The target was RecQ-mediated genome instability protein 2, with the sequence: MAGDAPGPPVKVLAAQLRGAVRGAGGTWLLGRAEAGRAPLRLRAVWMQGTVLEVERGGARGGSARLQDGSGPFTVLGVEEVPKGRPCLSAGKYVMVMGVVRSCSPEPILRAIKMTDLSENPVHKNMWSLEVEDLQRVIP

The starting binder was a nanobody of 116 residues, with the sequence: QLQLVESGGGLVQAGGSMRLSCAASGSISGSIMGWHRQAPGKQRELVAAILNTRTYYDDSVKGRFTISRDNTKNTVYLQMNSLKVEDTAVYYCARVDRYDPDEEYWGQGTQVTVSS

Structure prediction before any mutation:
């Protein structure tokens, strides 16, 4: 039997994560009651942002504070993933796949994948629309 | 891999109109499709982009250019109206994957020349 792959991580904005509540099994719930829809259950997410501050080394494997226009968030373990070190530079625009570790007062992720998106401005200009578009089709 | 082929470029007088097409060799559904342009001596710039029904336009072309897509033909269009001499450039179609930003494809470009 072919193994079932989990669905892709959900695209989210930092402000949405700040409002999420802890769910079962290390998951987080992003409410959609205003739209009459079940909450989004999150564990891994895709986020994009501009790097504001960096911290190299240390027990957390390098970190970056990013912002996506809706608010800041922090990514841990940046030096521990492929292509992570080039992203540790203020002003870079990056994409992160990460596991949500906490949501308030500022979201914190542990990185699984990092990509420097600075060379193509389409990413930054389309990100909020990508988030809305993906979330709209999740039942 | 995925190939993108632009067509429809050429010479047009200022104030005129032109429609560019970008034919993809595979599905463009769910991807971000964009038009970029590069004028002589300048850096390439994003002109317009589309994801499903959502669009982005650079301020210099807003109100004059319209991006659209036909997923059944795997084709993206750029309708350019009220053309100006400063719109003269090589126009490139680009595709970015919805989940893997390293999956980025570019066409070879089509020349648009606007004469006064």
């Amino acid at each position: 039997m072919a193994g079932d792959a989990p669905g892709p991580p959900v695209k989210v904005l930092a402000a949405q994560l700040r409002g999420a509540v802890r769910g079962a099994g290390g998951t987080w719930l992003l409410g959609r009651a205003e739209a009459g829809r079940a909450p989004l259950r999150l564990r891994a997410v895709w986020m994009q942002g501009t790097v504001l501050e960096v911290e190299r080394g240390g027990a957390r494997g390098g970190s970056a504070r990013l912002q996506d226009g809706s608010g800041p968030f922090t990514v841990l373990g940046v030096e521990e993933v492929p292509k992570g070190r080039p992203c540790l530079s203020a002003g870079k625009y990056v994409m992160v796949m990460g596991v949500v570790r906490s949501c308030s007062p500022e979201p914190i992720l542990r990185a699984i994948k990092m990509t420097d998106l600075s060379e193509n401005p389409v990413h930054k200009n389309m990100w909020s629309l990508e988030v809305e578009d993906l979330q709209r089709v999740i039942p | 891999q995925l190939q993108l082929v632009e067509s429809g470029g050429g010479l047009v007088q200022a104030g005129g109109s032109m429609r560019l097409s970008c034919a993809a060799s595979g599905s463009i559904s769910g991807s971000i499709m964009g038009w970029h342009r590069q004028a002589p001596g300048k850096q390439r710039e994003l002109v317009a982009a589309i994801l499903n029904t959502r669009t982005y336009y650079d301020d210099s072309v807003k109100g004059r250019f319209t991006i659209s897509r036909d997923n059944t033909k795997n084709t993206v269009y750029l309708q350019m109206n009220s053309l100006k001499v400063e719109d003269t450039a090589v126009y490139y179609c680009a595709r970015v994957d919805r989940y893997d930003p390293d999956e980025e494809y570019w066409g070879q470009g089509t020349q648009v020349t606007v004469s006064s």

The site comprised a helical stretch of the target from P121 to R136, the strand residues W46, M95 and T115, and the loop residues K11, K83, L117 and N120. Residues are numbered sequentially along each chain, without an antibody numbering scheme, and every mutation was made in the binder. All structures and binding outcomes described here were predicted computationally, and none was measured. Each variant was built on, and compared with, the best design so far, termed the template.

The first variant carried P to Q at position 101 in CDR3, where proline had rested against target M95, T115 and L117. The predicted effect of the mutation was to weaken binding. Glutamine only grazed target K113, and binder R98 and D100 lost their salt bridges, suggesting that proline had both filled a largely nonpolar patch and held the loop in shape.

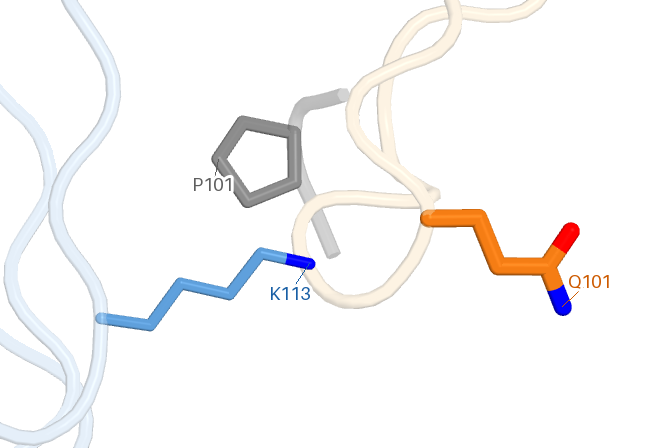
P to Q at position 101 near target K113, with the old binder laid onto the new pose (old side chain gray, new side chain orange, target residues blue). In every panel, a dashed line is a polar contact in that particular model; the text counts only contacts that most of the models share.

In CDR1, I to A at position 32 shortened a side chain that had packed against target M126 and E130. Bearing this mutation, the binder was predicted to bind far less strongly. No reliable bound arrangement emerged, so new contacts could not be assigned, but alanine was probably too small to supply the packing of isoleucine.

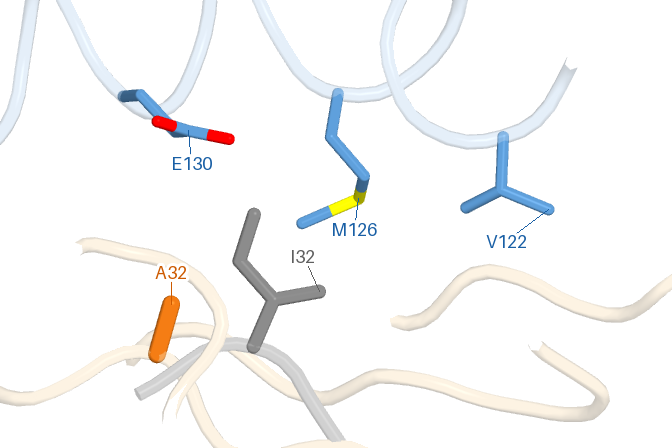
I to A at position 32, with target V122, M126 and E130.

The mutation E to D at position 104 shortened a CDR3 residue that had hydrogen-bonded to target N120. When it was made, predicted binding went down. Aspartate kept that bond and added another to target H123, while binder H36 and W106 also gained contacts, so the contacts did not explain the decline.

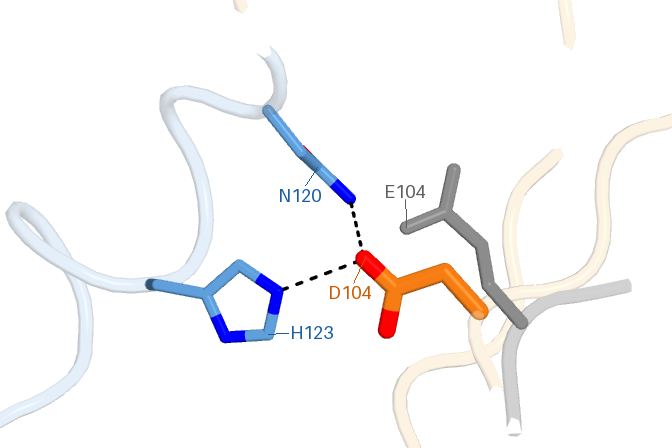
E to D at position 104, with target N120 and H123.

The converse exchange, D to E at position 102, lengthened a CDR3 residue that had formed a salt bridge with target K83 and lain against T115. Under this mutation, the modelled interface became stronger, and the variant became the template. Glutamate kept the same partners; its extra methylene may have let the carboxylate reach the lysine with less strain.

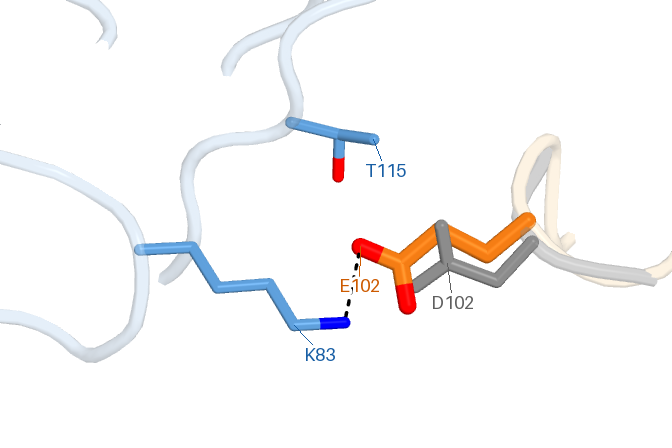
D to E at position 102, with target K83 and T115.

In CDR2, R to Y at position 54 replaced an arginine that had touched target L129 and paired with E132, while lying near the positive charge of R136. On assessment, the variant outperformed the template in predicted binding and replaced it. Tyrosine lay against target L129, E132 and D133. Broader packing and relief of charge repulsion plausibly outweighed the lost salt bridge.

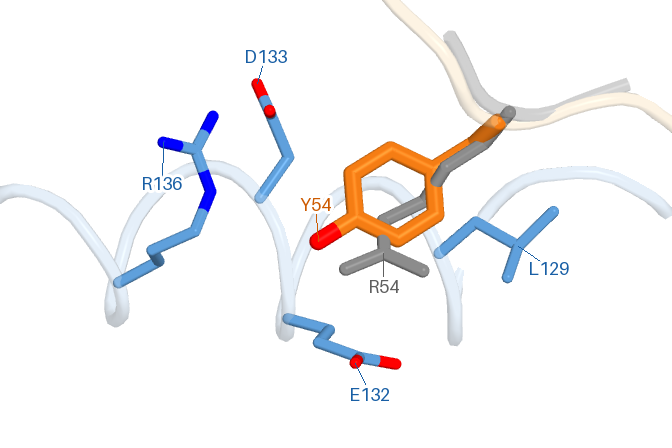
R to Y at position 54, with target L129, E132, D133 and R136.

Also in CDR2, I to P at position 50 altered a residue that had only brushed target M126. What this did to computed binding was to weaken it greatly. Proline made no stable contact, and the binder shifted, with I32 and A49 leaving target M126 and L46 leaving target P121. Proline restricts the backbone and lacks an amide hydrogen, so it probably distorted the segment that positioned its neighbours.

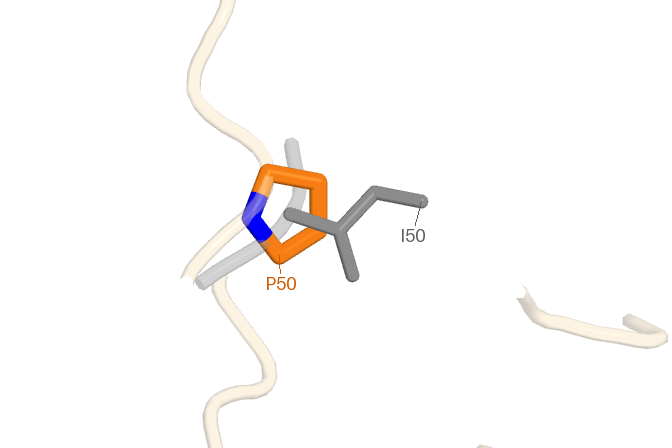
I to P at position 50, with the old binder laid onto the new pose.

The mutation T to I at position 55 changed a CDR2 residue in marginal contact with target L129. With isoleucine there, the binder was expected to bind about as strongly, and the template was kept. The contact remained marginal, which suggested that the added hydrophobic surface had little to bury itself against.

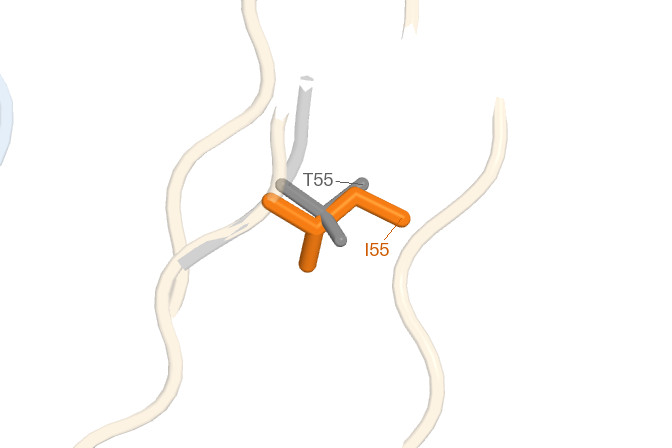
T to I at position 55, with no target residue near enough to be drawn.

In CDR3, Y to H at position 99 replaced a ring that had leaned on target L134. When this change was made, predicted binding stayed about level, and tyrosine was retained. Histidine found no lasting partner, implying that the contact with L134 had contributed little.

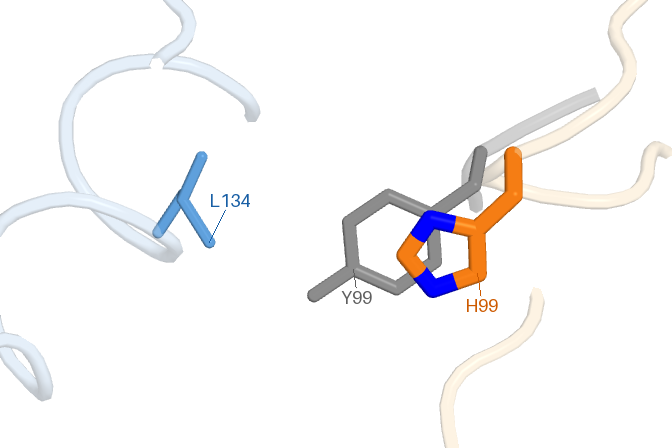
Y to H at position 99, with target L134.

The adjacent mutation, D to I at position 100, removed a carboxylate that only skimmed target K113 in the current template. Under it, the modelled interface became neither clearly stronger nor weaker, and the template stood. Isoleucine made no persistent contact, and binder E102 lost its salt bridge to target K83, so that pairing was apparently dispensable in this variant.

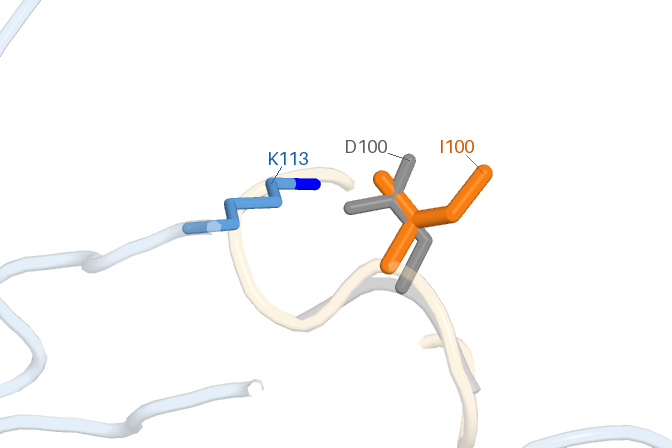
D to I at position 100, with target K113.

The mutation R to T at position 98 replaced a CDR3 arginine that had formed a salt bridge with target D133 and a backbone hydrogen bond with K11. Once assessed, this variant surpassed the template in predicted binding and was carried forward. Threonine kept the backbone bond, while the salt bridge disappeared, as did the contact of binder Y99 with target L134. These losses did not explain the gain, although arginine had lain close to target K11 in the starting design, and its removal may have eased repulsion.

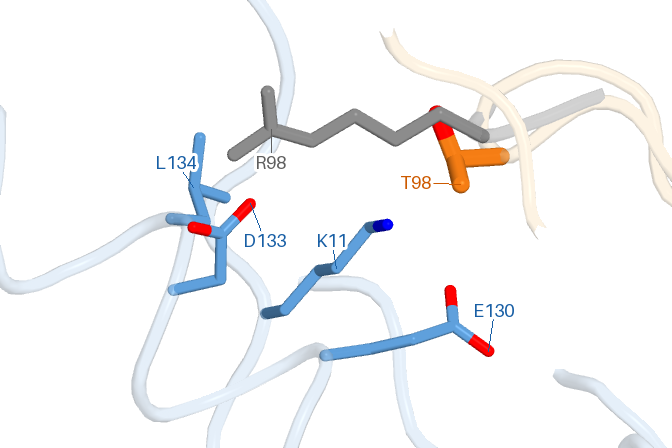
R to T at position 98, with target K11, E130, D133 and L134.

In CDR2, L to Y at position 51 enlarged a residue seated against target E130 and D133. Its predicted effect was to weaken binding. Tyrosine retained both contacts and added a hydrogen bond to D133. The contacts alone gave no reason for the loss, but the rigid ring may have fitted the helix less comfortably than leucine.

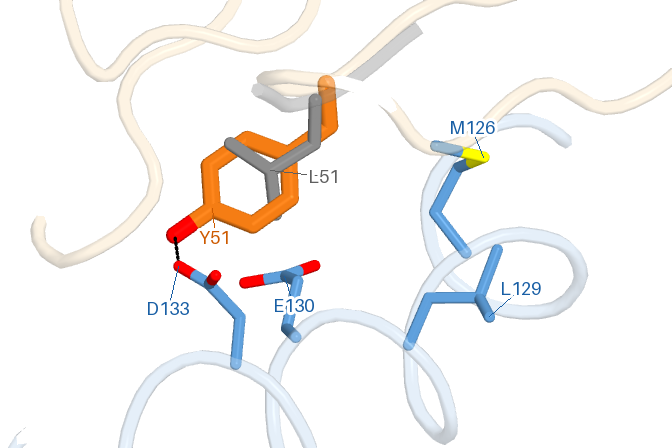
L to Y at position 51, with target M126, L129, E130 and D133.

The next variant carried P to N at position 101, where the template's proline lay on target M95 and L117. Bearing asparagine, the binder was computed to bind less strongly. The new side chain hydrogen-bonded to target E130 instead, which apparently did not repay the loss of nonpolar packing and backbone rigidity.

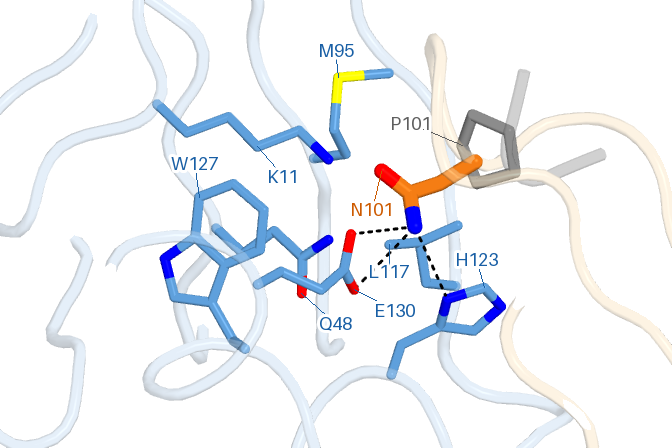
P to N at position 101, with target residues including M95, L117 and E130.

The mutation Y to S at position 56 removed a CDR2 side chain that had both contacted and hydrogen-bonded to target N125. When serine was introduced, predicted binding held roughly steady, and the template was unchanged. Serine came only into glancing contact with target N125, M126 and L129, so the tyrosine's interactions seemed to be of minor importance.

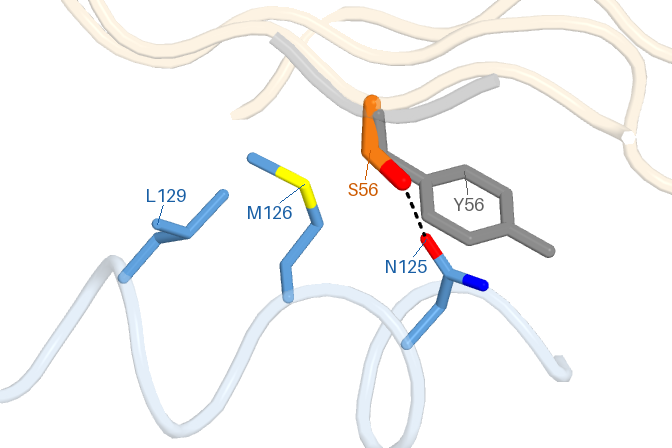
Y to S at position 56, with target N125, M126 and L129.

In CDR1, I to Y at position 32 placed an aromatic ring where isoleucine had met target M126 and E130. Under this mutation, the predicted interface became far weaker. Tyrosine still touched M126 but exchanged E130 for V122. Since alanine had also fared very poorly, the position appeared to require a close match of size and shape.

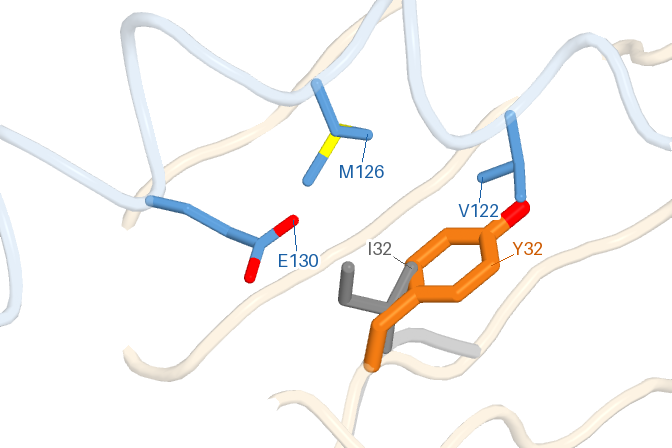
I to Y at position 32, with target V122, M126 and E130.

The mutation T to G at position 53 removed a CDR2 side chain that had no consistent contact with the target. On assessment, the variant performed much like the template in predicted binding and was not adopted. Glycine likewise stayed clear of the target, and the loop seemed to tolerate the added flexibility.

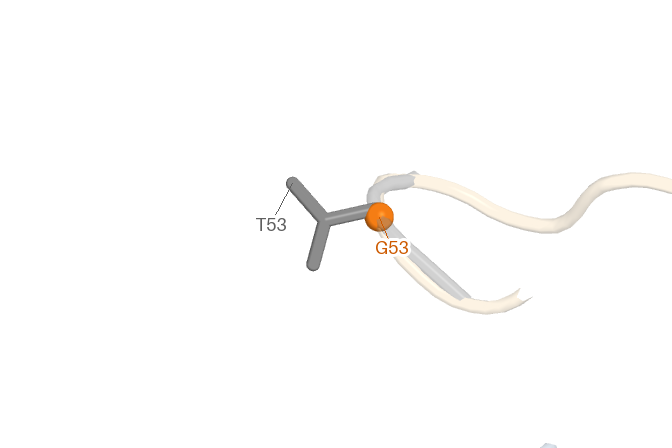
T to G at position 53, with no target residue near enough to be drawn.

With P to E at position 101, a charged residue took the place of the proline that had covered target M95 and L117. What this did to modelled binding was to weaken it. Glutamate formed a salt bridge with target K113, while binder E102 moved from target K83 and T115 to K11 and M95. The charge probably suited the nonpolar patch poorly and drew the loop into a less favourable arrangement.

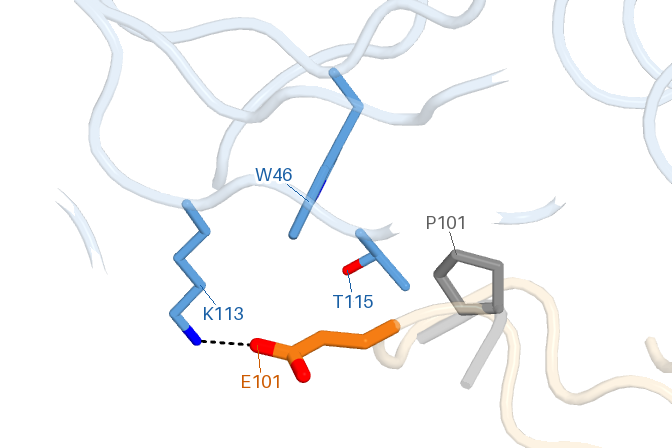
P to E at position 101, with target W46, K113 and T115 and the old binder laid onto the new pose.

In CDR2, A to Y at position 49 introduced a bulky ring where a methyl group had sat against target M126. Carrying this mutation, the binder was expected to bind much less strongly. Tyrosine reached both target V122 and M126, but its bulk most likely kept the surrounding binder surface from settling closely on the helix.

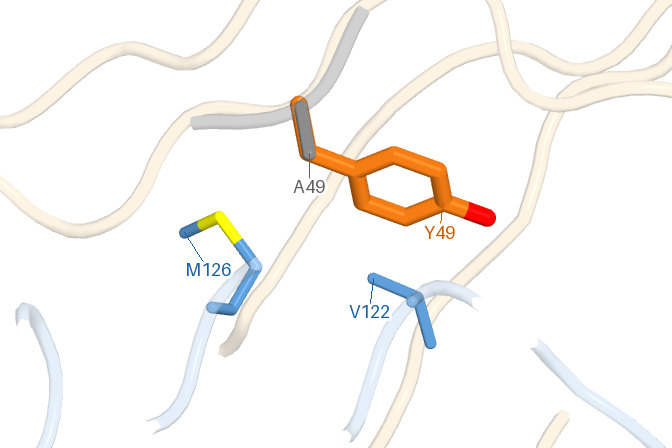
A to Y at position 49, with target V122 and M126.

The mutation P to M at position 101 exchanged the ring that had contacted target M95 and L117 for a flexible nonpolar chain. When it was made, predicted binding fell. Methionine preserved both contacts and also reached target H123. Hydrophobic contact alone thus seemed insufficient, and the decline with glutamine, asparagine, glutamate and methionine alike pointed to proline's compact shape or its restraint of the backbone.

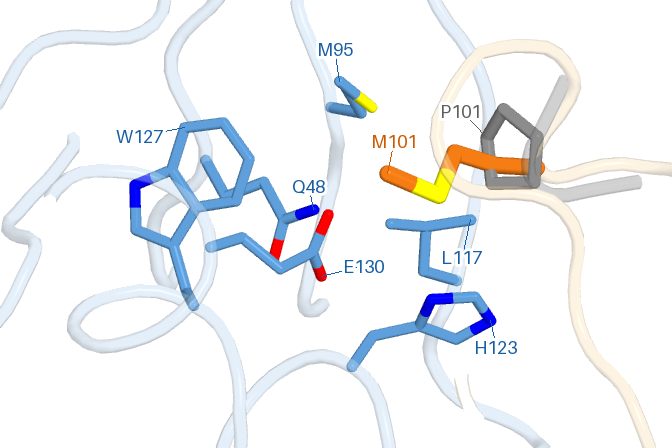
P to M at position 101, with target residues including M95, L117 and H123.

The best design overall combined D to E at position 102, R to Y at position 54 and R to T at position 98. Its predicted binding was far better than that of the starting nanobody, and its interface, in which binder Y54 also hydrogen-bonded to target R136, was modelled with confidence. Its sequence was: QLQLVESGGGLVQAGGSMRLSCAASGSISGSIMGWHRQAPGKQRELVAAILNTYTYYDDSVKGRFTISRDNTKNTVYLQMNSLKVEDTAVYYCARVDTYDPEEEYWGQGTQVTVSS

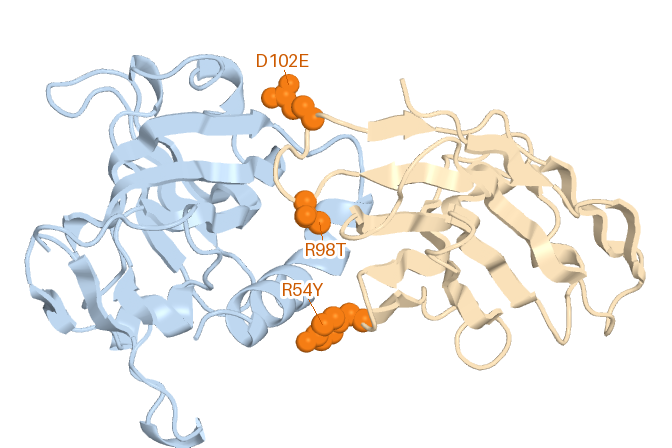
The whole final complex, with the target in pale blue, the binder in pale orange and the side chains that differ from the start as orange spheres.

Taken together, the predictions favoured a binder that fitted closely around target M126 and E130, with a medium-sized aliphatic residue at position 32, a small one at 49 and leucine over tyrosine at 51. In CDR3 they favoured proline at 101, against target M95 and L117, and glutamate over aspartate at both 102 and 104, facing target K83 and N120 respectively. Uncharged residues, tyrosine at 54 and threonine at 98, were preferred to arginine, perhaps because the target's acidic residues there lay near R136 and K11. Binder positions 53, 55, 56, 99 and 100 each tolerated the one mutation tried.

The changes to avoid, according to the predictions, were bulky rings facing target M126, truncation of binder I32, proline at position 50 and replacement of binder P101. An added hydrogen bond or salt bridge did not by itself improve modelled binding, which appeared to depend more on side-chain fit and on preserving the shape of the loops.